# A minibinder meets an ELYS-like domain

A phenylalanine sits in a short helical stretch of the target, between a serine and a leucine, with a proline just upstream. It is a landmark of the binding site on this ELYS-like domain-containing protein from Cyanophyceae. Our 91-residue minibinder approaches the site with two helices, a pair of strands and a long C-terminal loop.

Target sequence: MRGIEGLIEQKEAELESSGIFDNTRRVYNKYVDLAVQGDIEALKRALFLWWFDFAEPSFLTGLHQLDGWEVLEQLEALASTNKLDKELKWMLPYYYSITDYYFDAVLENEGQALRKFLDENKNTSLPCKDLLSASLEGRGQMADYWLSILS

Starting binder: MKYRIKLGDDEVVVSEEEKEEAKEDAKEKLKFLLEKGKLNLKTRHGAIIYALNKMLETGEPVDTKFGIVKIEEVDDDEPIYRVRRKRLYPL

A model of the two together, with the target as the first chain:
């Protein structure tokens, strides 16, 4: 397990060291490439960046015009096989509760399993920050966000 | 020409190209919120997107309950940077 965790940390460091504000699209695309290959941590980080792109002005985030289709397609595959992990089960409802129409616009008539999951889990509670702070350390912009809003 | 864009305690210094990108981003998001009937000025997301569009169109500062949105010209010698004085807010 240490090898997988160390690999994820190494991948993030390599991706984020290649970019400053102007390079955030490149970072996102690398996370998407890894996610399509089955990297669940990369999927979580891509999902966050795609959602955050819409959720905040680009001058604050450095994010602009991210394409979310491949991210949502991977999530649909996980939902359809009942393989959404514990973190995705509370992160996804949070993002959806704020911007459901943003997910709906990308999914259109697709994503039946993911939509069902999101609809059934709209009222999922966020975990307590004390329980998560160690697990969030060193996980890029996604972690910075969660550490800033969890109480 | 570079620009300082402020939102409350948060600020960035951007190039003219990045300023124009931010302007187009704000326009696209406002259009999307209006088309979906989801613009809500009581939320941070709605208030900031609306205020940013107004400020970038007129050049004048716009007050919101989530901070003042404003822009100013700065010297080309000013380094491009981002300063966040507050944690990011949820929508």
């Amino acid at each position: 397990m240490r090898g997988i965790e160390g690999l994820i940390e190494q991948k993030e460091a390599e991706l984020e060291s290649s970019g400053i504000f102007d390079n955030t699209r490149r970072v996102y695309n690398k996370y998407v490439d890894l996610a399509v290959q089955g990297d669940i941590e990369a999927l979580k980080r891509a999902l966050f960046l795609w959602w955050f792109d819409f959720a905040e002005p680009s001058f604050l985030t450095g994010l602009h015009q991210l394409d979310g289709w491949e991210v949502l397609e991977q999530l649909e595959a996980l939902a359809s096989t009942n393989k959404l992990d514990k973190e995705l089960k509370w992160m996804l409802p949070y993002y959806y509760s704020i911007t459901d129409y943003y997910f709906d616009a990308v999914l259109e008539n697709e994503g039946q399993a993911l939509r069902k999951f999101l609809d059934e889990n709209k009222n999922t509670s966020l975990p307590c920050k004390d329980l998560l702070s160690a697990s969030l350390e060193g996980r890029g912009q996604m972690a910075d966000y969660w550490l800033s809003i969890l109480s | 020409m570079k620009y300082r864009i402020k939102l409350g305690d948060d600020e960035v210094v951007v190039s003219e190209e990045e300023k124009e990108e931010a302007k187009e981003d704000a326009k696209e998001k406002l259009k999307f919120l209006l088309e979906k009937g989801k613009l809500n000025l009581k939320t941070r997301h709605g208030a900031i997107i609306y205020a940013l569009n107004k400020m970038l169109e007129t050049g004048e500062p716009v007050d919101t309950k989530f901070g003042i949105v404003k822009i100013e010209e700065v010297d080309d010698d000013e380094p491009i940077y981002r300063v966040r004085r507050k944690r990011l807010y949820p929508l």

Every structure and effect on binding here is computed, a judgment of a modelled interface with no measurement behind it. Each step makes one or more substitutions in the reference, meaning the best design so far. They carry forward only if the variant is predicted to beat it.

## The target's P57 and F59, and the binder's tail

Step 1. If you try I48W in the binder's second helix, what would you anticipate for binding?

Result: a predicted decline. Binder I48 rests against target P57, and tryptophan does too. A few contacts appear elsewhere, but the salt bridge from binder R44 to target E56 disappears. The larger ring may disturb its neighbours without reaching a new partner itself.

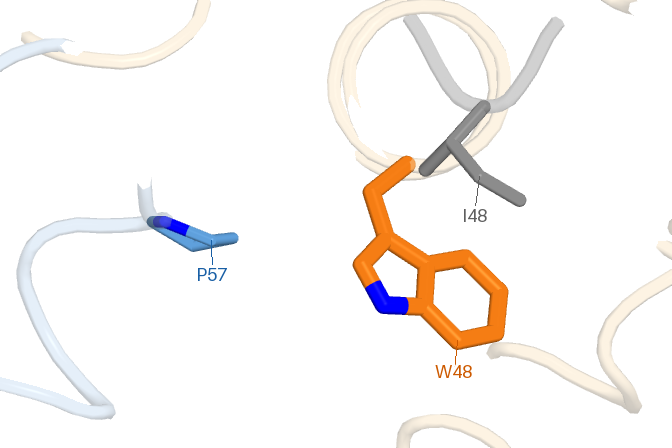
Binder I48W beside target P57, with the old side chain in gray, the new one in orange and target residues in blue. The close-ups each come from a single predicted structure, whose polar contacts are dashed; the text counts only contacts that most of the models share.

Step 2. Does a variant with D25P, K29R and L91I retain, exceed or fall short of the reference's binding?

Result: it is predicted to fall short, and the model cannot place it reliably. In the binder's first helix, D25 normally hydrogen-bonds to the backbone of target S58, and K29 to that of D53 and E56. Binder L91, at the tail's tip, touches target A55 and I98. Proline tends to break helices, making D25P a suspect, but the effects cannot be separated.

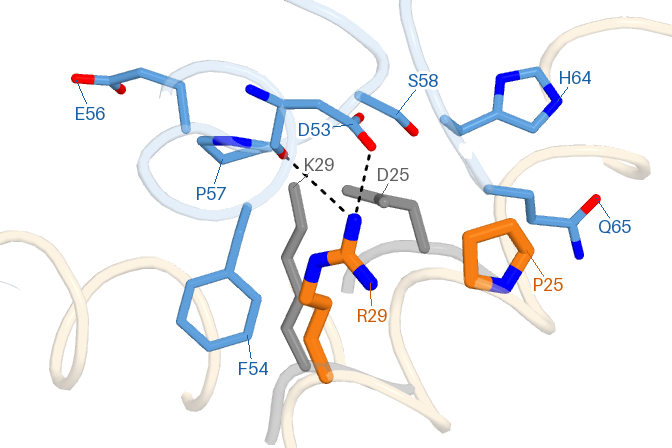
Binder K29R and D25P near target D53, F54, E56 and S58.

Step 3. Would leaving the tail substitution L88P off the panel mean missing a better binder?

Result: no, predicted binding is about the same. Binder L88 lies against target F52 and Y145, whereas proline touches S148 instead. Leucine's contact with those aromatic rings seems dispensable in this design.

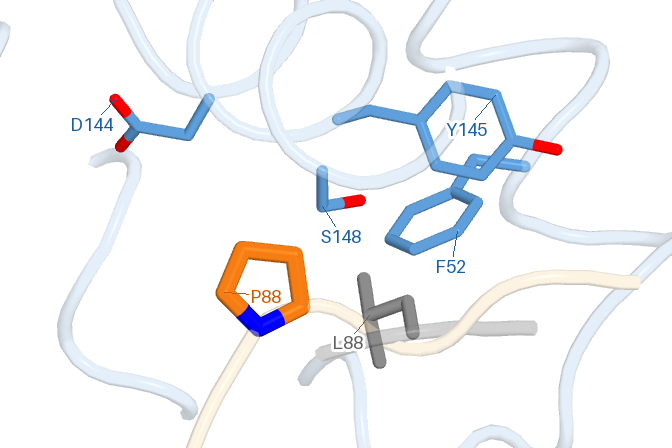
Binder L88P with target F52, Y145 and S148.

Step 4. What would you expect from V12E, in the binder's second strand?

Result: weaker predicted binding. Valine and glutamate both touch target F59, so the partner is unchanged. The likely cost is chemical: a carboxylate prefers water to a nonpolar ring, and valine is also better suited to a strand.

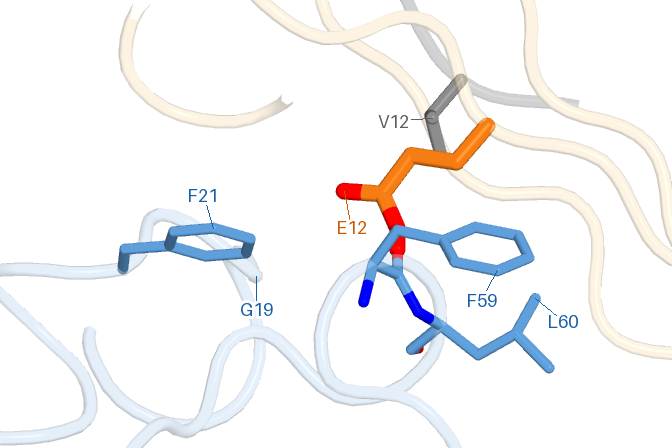
Binder V12E near target F21, F59 and L60.

Step 5. With I5L, E21D and R87P together, does the binder match, beat or trail the reference?

Result: it matches it in the prediction. Leucine at binder position 5, in the first strand, preserves the nonpolar contact with target F59. The shorter acid at binder 21 moves from target H64 to F21, and proline at 87 gives up arginine's contact with target S148. The set appears tolerated, though small effects could cancel.

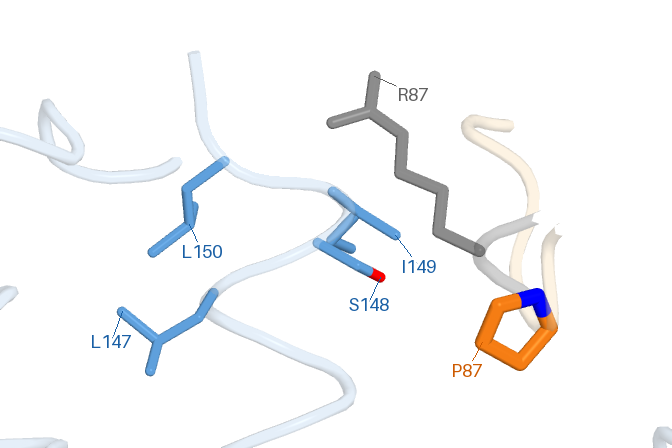
Binder R87P near target S148 and I149.

## The helices facing target F54, A55 and Y101

Step 6. Would skipping L33W, in the binder's first helix, cost us an improvement?

Result: no, binding is predicted to decline. Binder L33 meets target F54 and Y101. Tryptophan keeps both and adds a hydrogen bond to Y101, while binder L7 and A22 gain contacts elsewhere. These gains do not explain the decline, though the bulky ring may fit less comfortably than leucine.

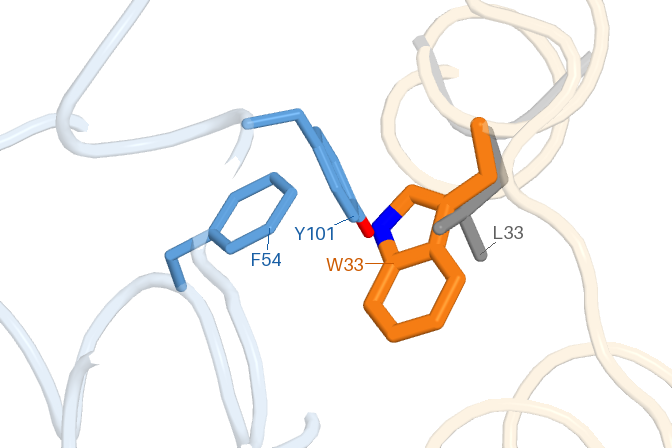
Binder L33W against target F54 and Y101.

Step 7. What do you anticipate from combining H45Q, I49F and R84H?

Result: essentially no predicted change. In the binder's second helix, H45 touches target F54 and A55, while glutamine instead hydrogen-bonds to the F54 backbone and to Y101. Phenylalanine at binder 49 reaches target E56 and P57, where isoleucine has no lasting contact. Histidine at 84 loses arginine's contact with target L60. Gains and losses may balance.

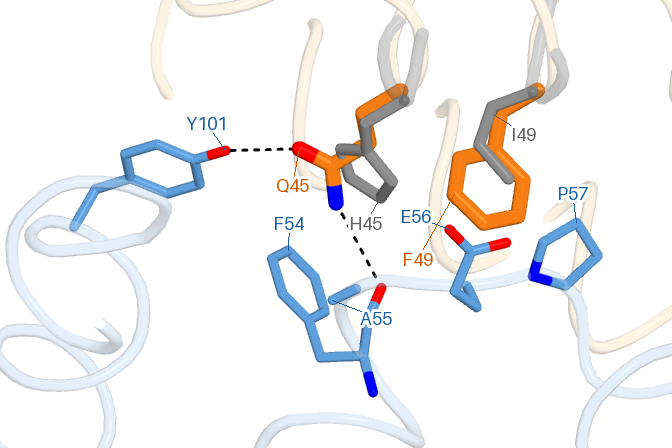
Binder H45Q and I49F with target F54, A55, E56, P57 and Y101.

Step 8. Does K29R alone hold, raise or lower the binder's affinity?

Result: it lowers the predicted affinity. Arginine keeps lysine's hydrogen bonds to the backbone of target D53 and E56 and adds one to F54. However, the pose shifts: binder D25 loses its packing against target S58, and binder F32 leaves target Y102, despite new contacts elsewhere. Lysine's compact charged tip probably fits these backbone carbonyls better than arginine's broad one.

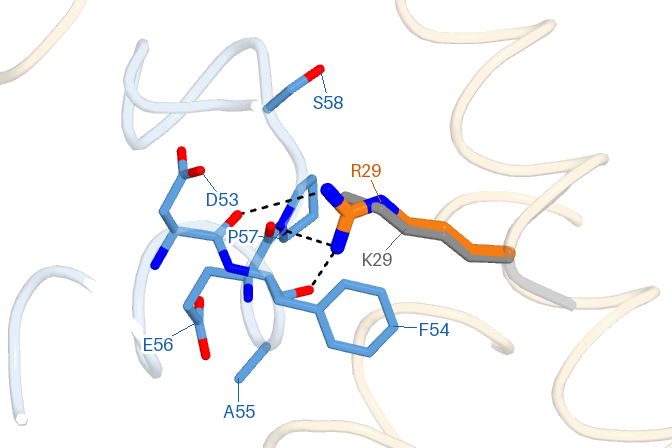
Binder K29R by target D53, F54 and E56, with the old binder overlaid on the new pose.

Step 9. If we pass over the combination of K29M, H45V and L91I, do we miss a stronger binder?

Result: no, predicted binding is far worse, with no trustworthy placement on the target. Methionine cannot donate the hydrogen bonds that binder K29 makes to the target backbone, which is a plausible cause. Binder H45 and L91, both neighbours of target A55, change too, so the blame cannot be assigned.

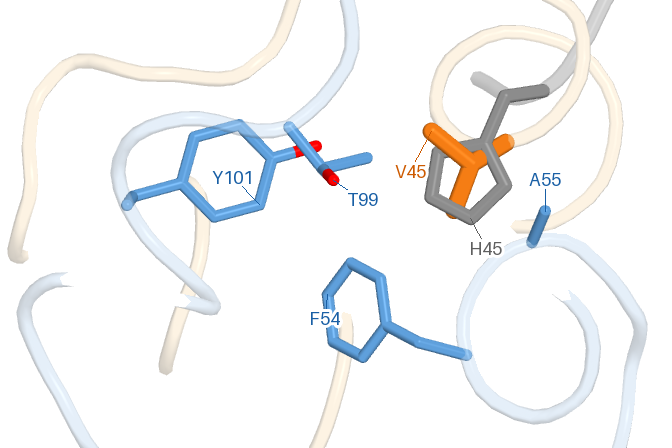
Binder H45V near target F54, A55 and Y101.

Step 10. What outcome would you expect from H45I on its own?

Result: a large predicted improvement, and this variant becomes the reference. Histidine touches target F54 and A55, but isoleucine touches only A55, and binder F32 loses target Y102. The gain therefore does not come from more partners. A nonpolar side chain may suit alanine's methyl group and avoid the cost of burying a polar ring. Valine is similar, but its effect in step 9 is confounded by the accompanying substitutions.

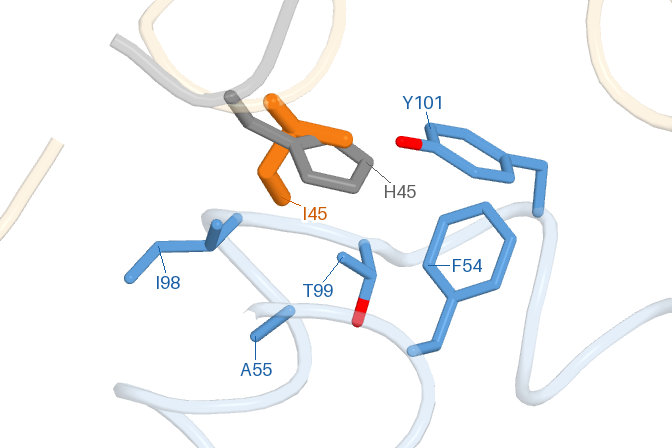
Binder I45 in place of H45, near target F54, A55, I98 and Y101.

## The C-terminal loop and its surroundings

Step 11. Does adding I49L, R82I and R84H leave the binder level with, ahead of or behind the reference?

Result: behind, by prediction. Binder position 49 stays clear of the target with either side chain. In this reference, binder R82 hydrogen-bonds to the backbone of target G19, and R84 to the S17 backbone and Q141. These bonds give way to packing, with I82 against target I20 and T61, and H84 against F52 and L60.

The pose also shifts. Binder E18 gains backbone partners, but D25, E28 and K29 lose hydrogen bonds to target S58, Q65 and E56, respectively. Trading polar loop contacts may unsettle the first helix, although R84H is tolerated in the different setting of step 7.

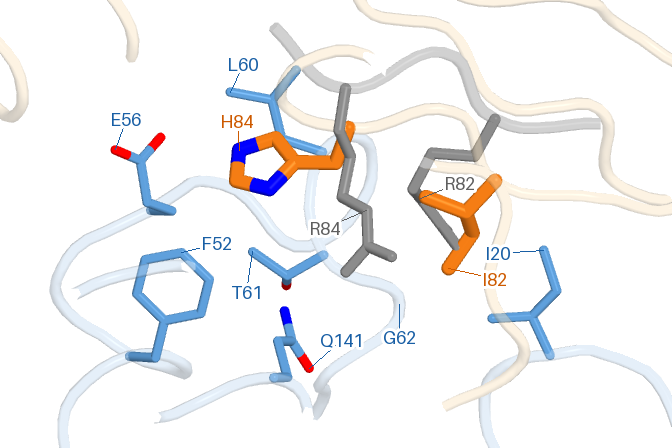
Binder R82I and R84H with target I20, F52, L60, T61 and Q141.

Step 12. Would omitting the trio Y81K, R87K and L88H mean overlooking a better binder?

Result: yes, it is predicted to bind better, and all three join H45I in the new reference. Binder position 81 stays off the target, and 87 only brushes target S148, before and after. In the previous reference, binder L88 just grazes target S148 and I149. Histidine settles against F52, Y145 and S148, with its backbone hydrogen-bonding to S148.

Salt bridges also form from binder R84 and K86 to target D144, and from binder R85 to target E56. A better-seated loop plausibly explains the gain, but no single substitution can take the credit.

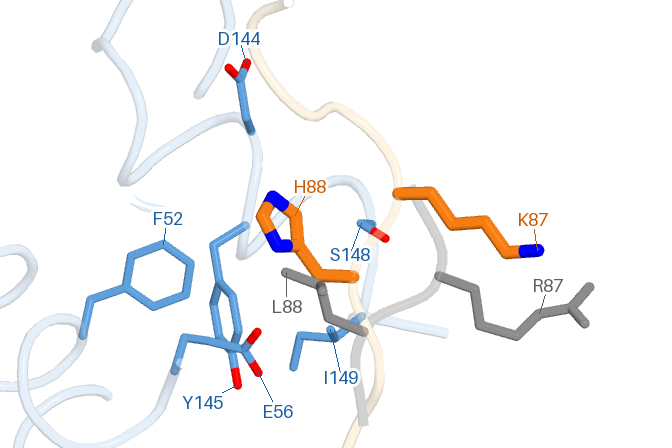
Binder L88H and R87K near target F52, Y145, S148 and I149.

Step 13. What would you anticipate if the binder's loop receives I80A?

Result: essentially unchanged predicted binding. Neither side chain keeps in touch with the target. Binder D10 loses its contact with target L60, and binder E24 its hydrogen bond to target Q65, apparently at little cost.

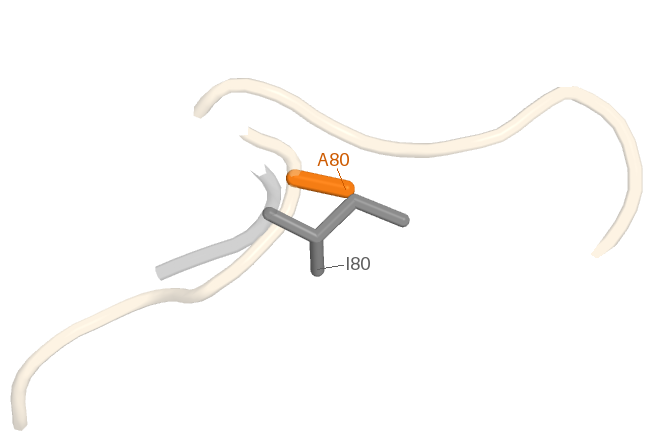
Binder I80A, with no target residue near enough to draw.

Step 14. Do E21L, K36S and K86E together preserve, surpass or reduce the reference's binding?

Result: they preserve it in the model. Leucine at binder 21 touches target F21, as glutamate does, and serine at 36 loses only a glancing contact with target A105. Reversing the charge at binder 86 removes the salt bridge to target D144 and the backbone bond to S148. Binder E24 and D25 lose hydrogen bonds too. The contacts do not explain this tolerance, but the K86 bridge appears optional.

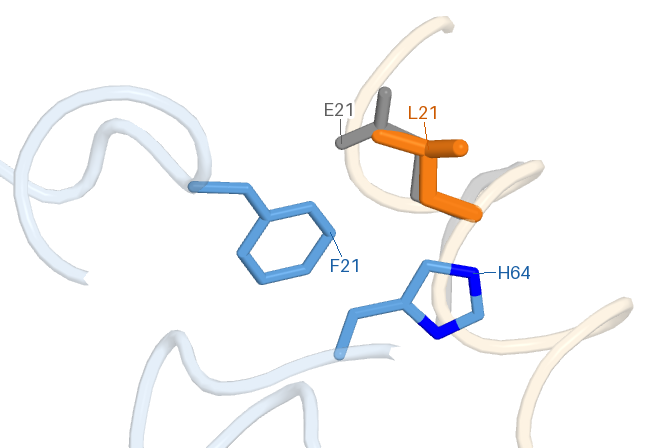
Binder E21L near target F21 and H64.

## Along target residues D53 to L60

Step 15. Is there a better binder to be missed by dropping L7Q, in the first strand?

Result: no, it is expected to bind about the same. Binder L7 touches target L60, while glutamine lies against P57 and F59. Binder K29 gains a hydrogen bond to the target F54 backbone, and E18, E24 and D25 lose contacts. Position 7 seems able to accept a neutral polar side chain.

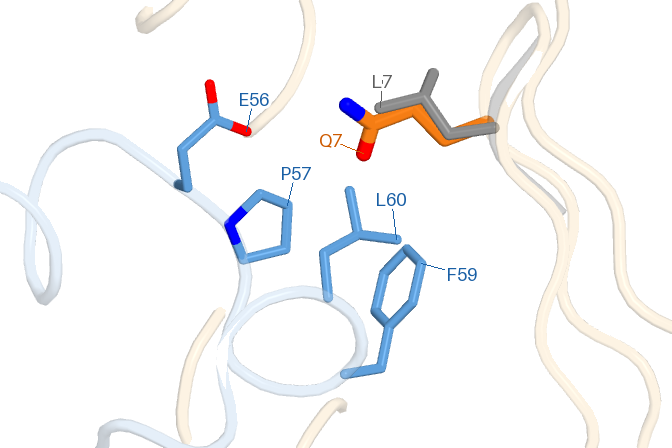
Binder L7Q with target P57, F59 and L60.

Step 16. And what would you expect from L7F?

Result: essentially no change in predicted binding. Phenylalanine only skims target F59 and L60, and binder E24 and D25 lose hydrogen bonds to target Q65 and S58. With leucine, glutamine and phenylalanine faring alike, binder position 7 is probably peripheral.

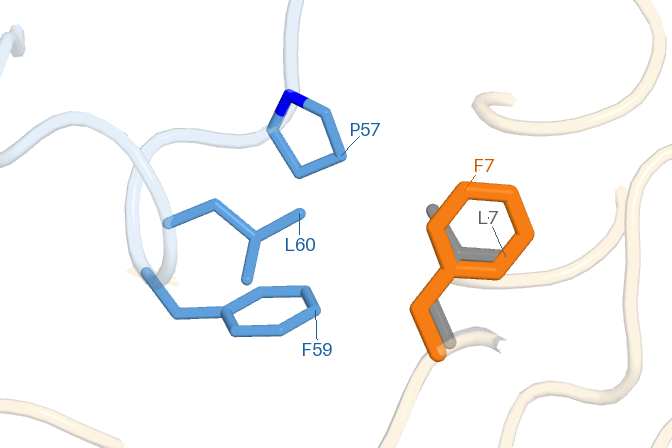
Binder L7F near target P57, F59 and L60.

Step 17. Does a variant with K29W, R44H and R82N equal, outdo or fall below the reference?

Result: it falls far below in the prediction, and no dependable pose emerges. Tryptophan replaces the binder lysine that grips the backbone of target D53 and E56. Histidine replaces the arginine paired with target E56, and asparagine shortens the one reaching target I20 and the F59 backbone. Any of these could contribute, although every variant that replaces K29 fares worse.

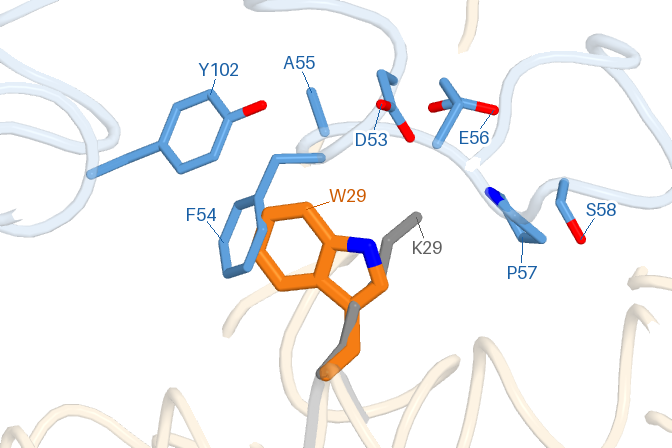
Binder K29W by target D53, F54 and E56, with the variant overlaid on the reference pose.

## What this target wants

The best design overall comes from step 12 and carries H45I, Y81K, R87K and L88H. It is predicted to bind far better than the starting binder, with a confidently modelled interface.

Final binder: MKYRIKLGDDEVVVSEEEKEEAKEDAKEKLKFLLEKGKLNLKTRIGAIIYALNKMLETGEPVDTKFGIVKIEEVDDDEPIKRVRRKKHYPL

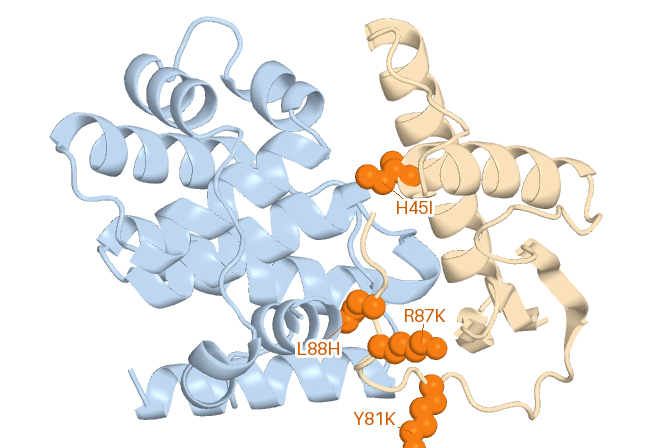
The whole final complex, with the target in pale blue, the binder in pale orange and side chains that differ from the start as orange spheres.

The predictions favor moderately sized nonpolar side chains along the target's hydrophobic surface. Binder I45 against target A55 is the clearest single gain. Binder L33 suits target F54 and Y101, I48 suits P57, and V12 suits F59. Binder F32, I5 and L52 fill out these patches, though none is tested alone.

They also favor lysine at binder 29, hydrogen-bonded to the backbone of target D53 and E56, with binder R44 pairing with the E56 side chain. In the tail, the favored arrangement places H88 against target F52, Y145 and S148 and basic residues near target D144 and E56, although that evidence comes from combined substitutions. Binder positions 7, 21, 80 and 87 look permissive.

The models argue against tryptophan at binder 33 or 48, a negative charge at 12, and replacing K29, even with arginine. Here, an extra hydrogen bond is no guarantee of better predicted binding if the side chain fits its surroundings poorly.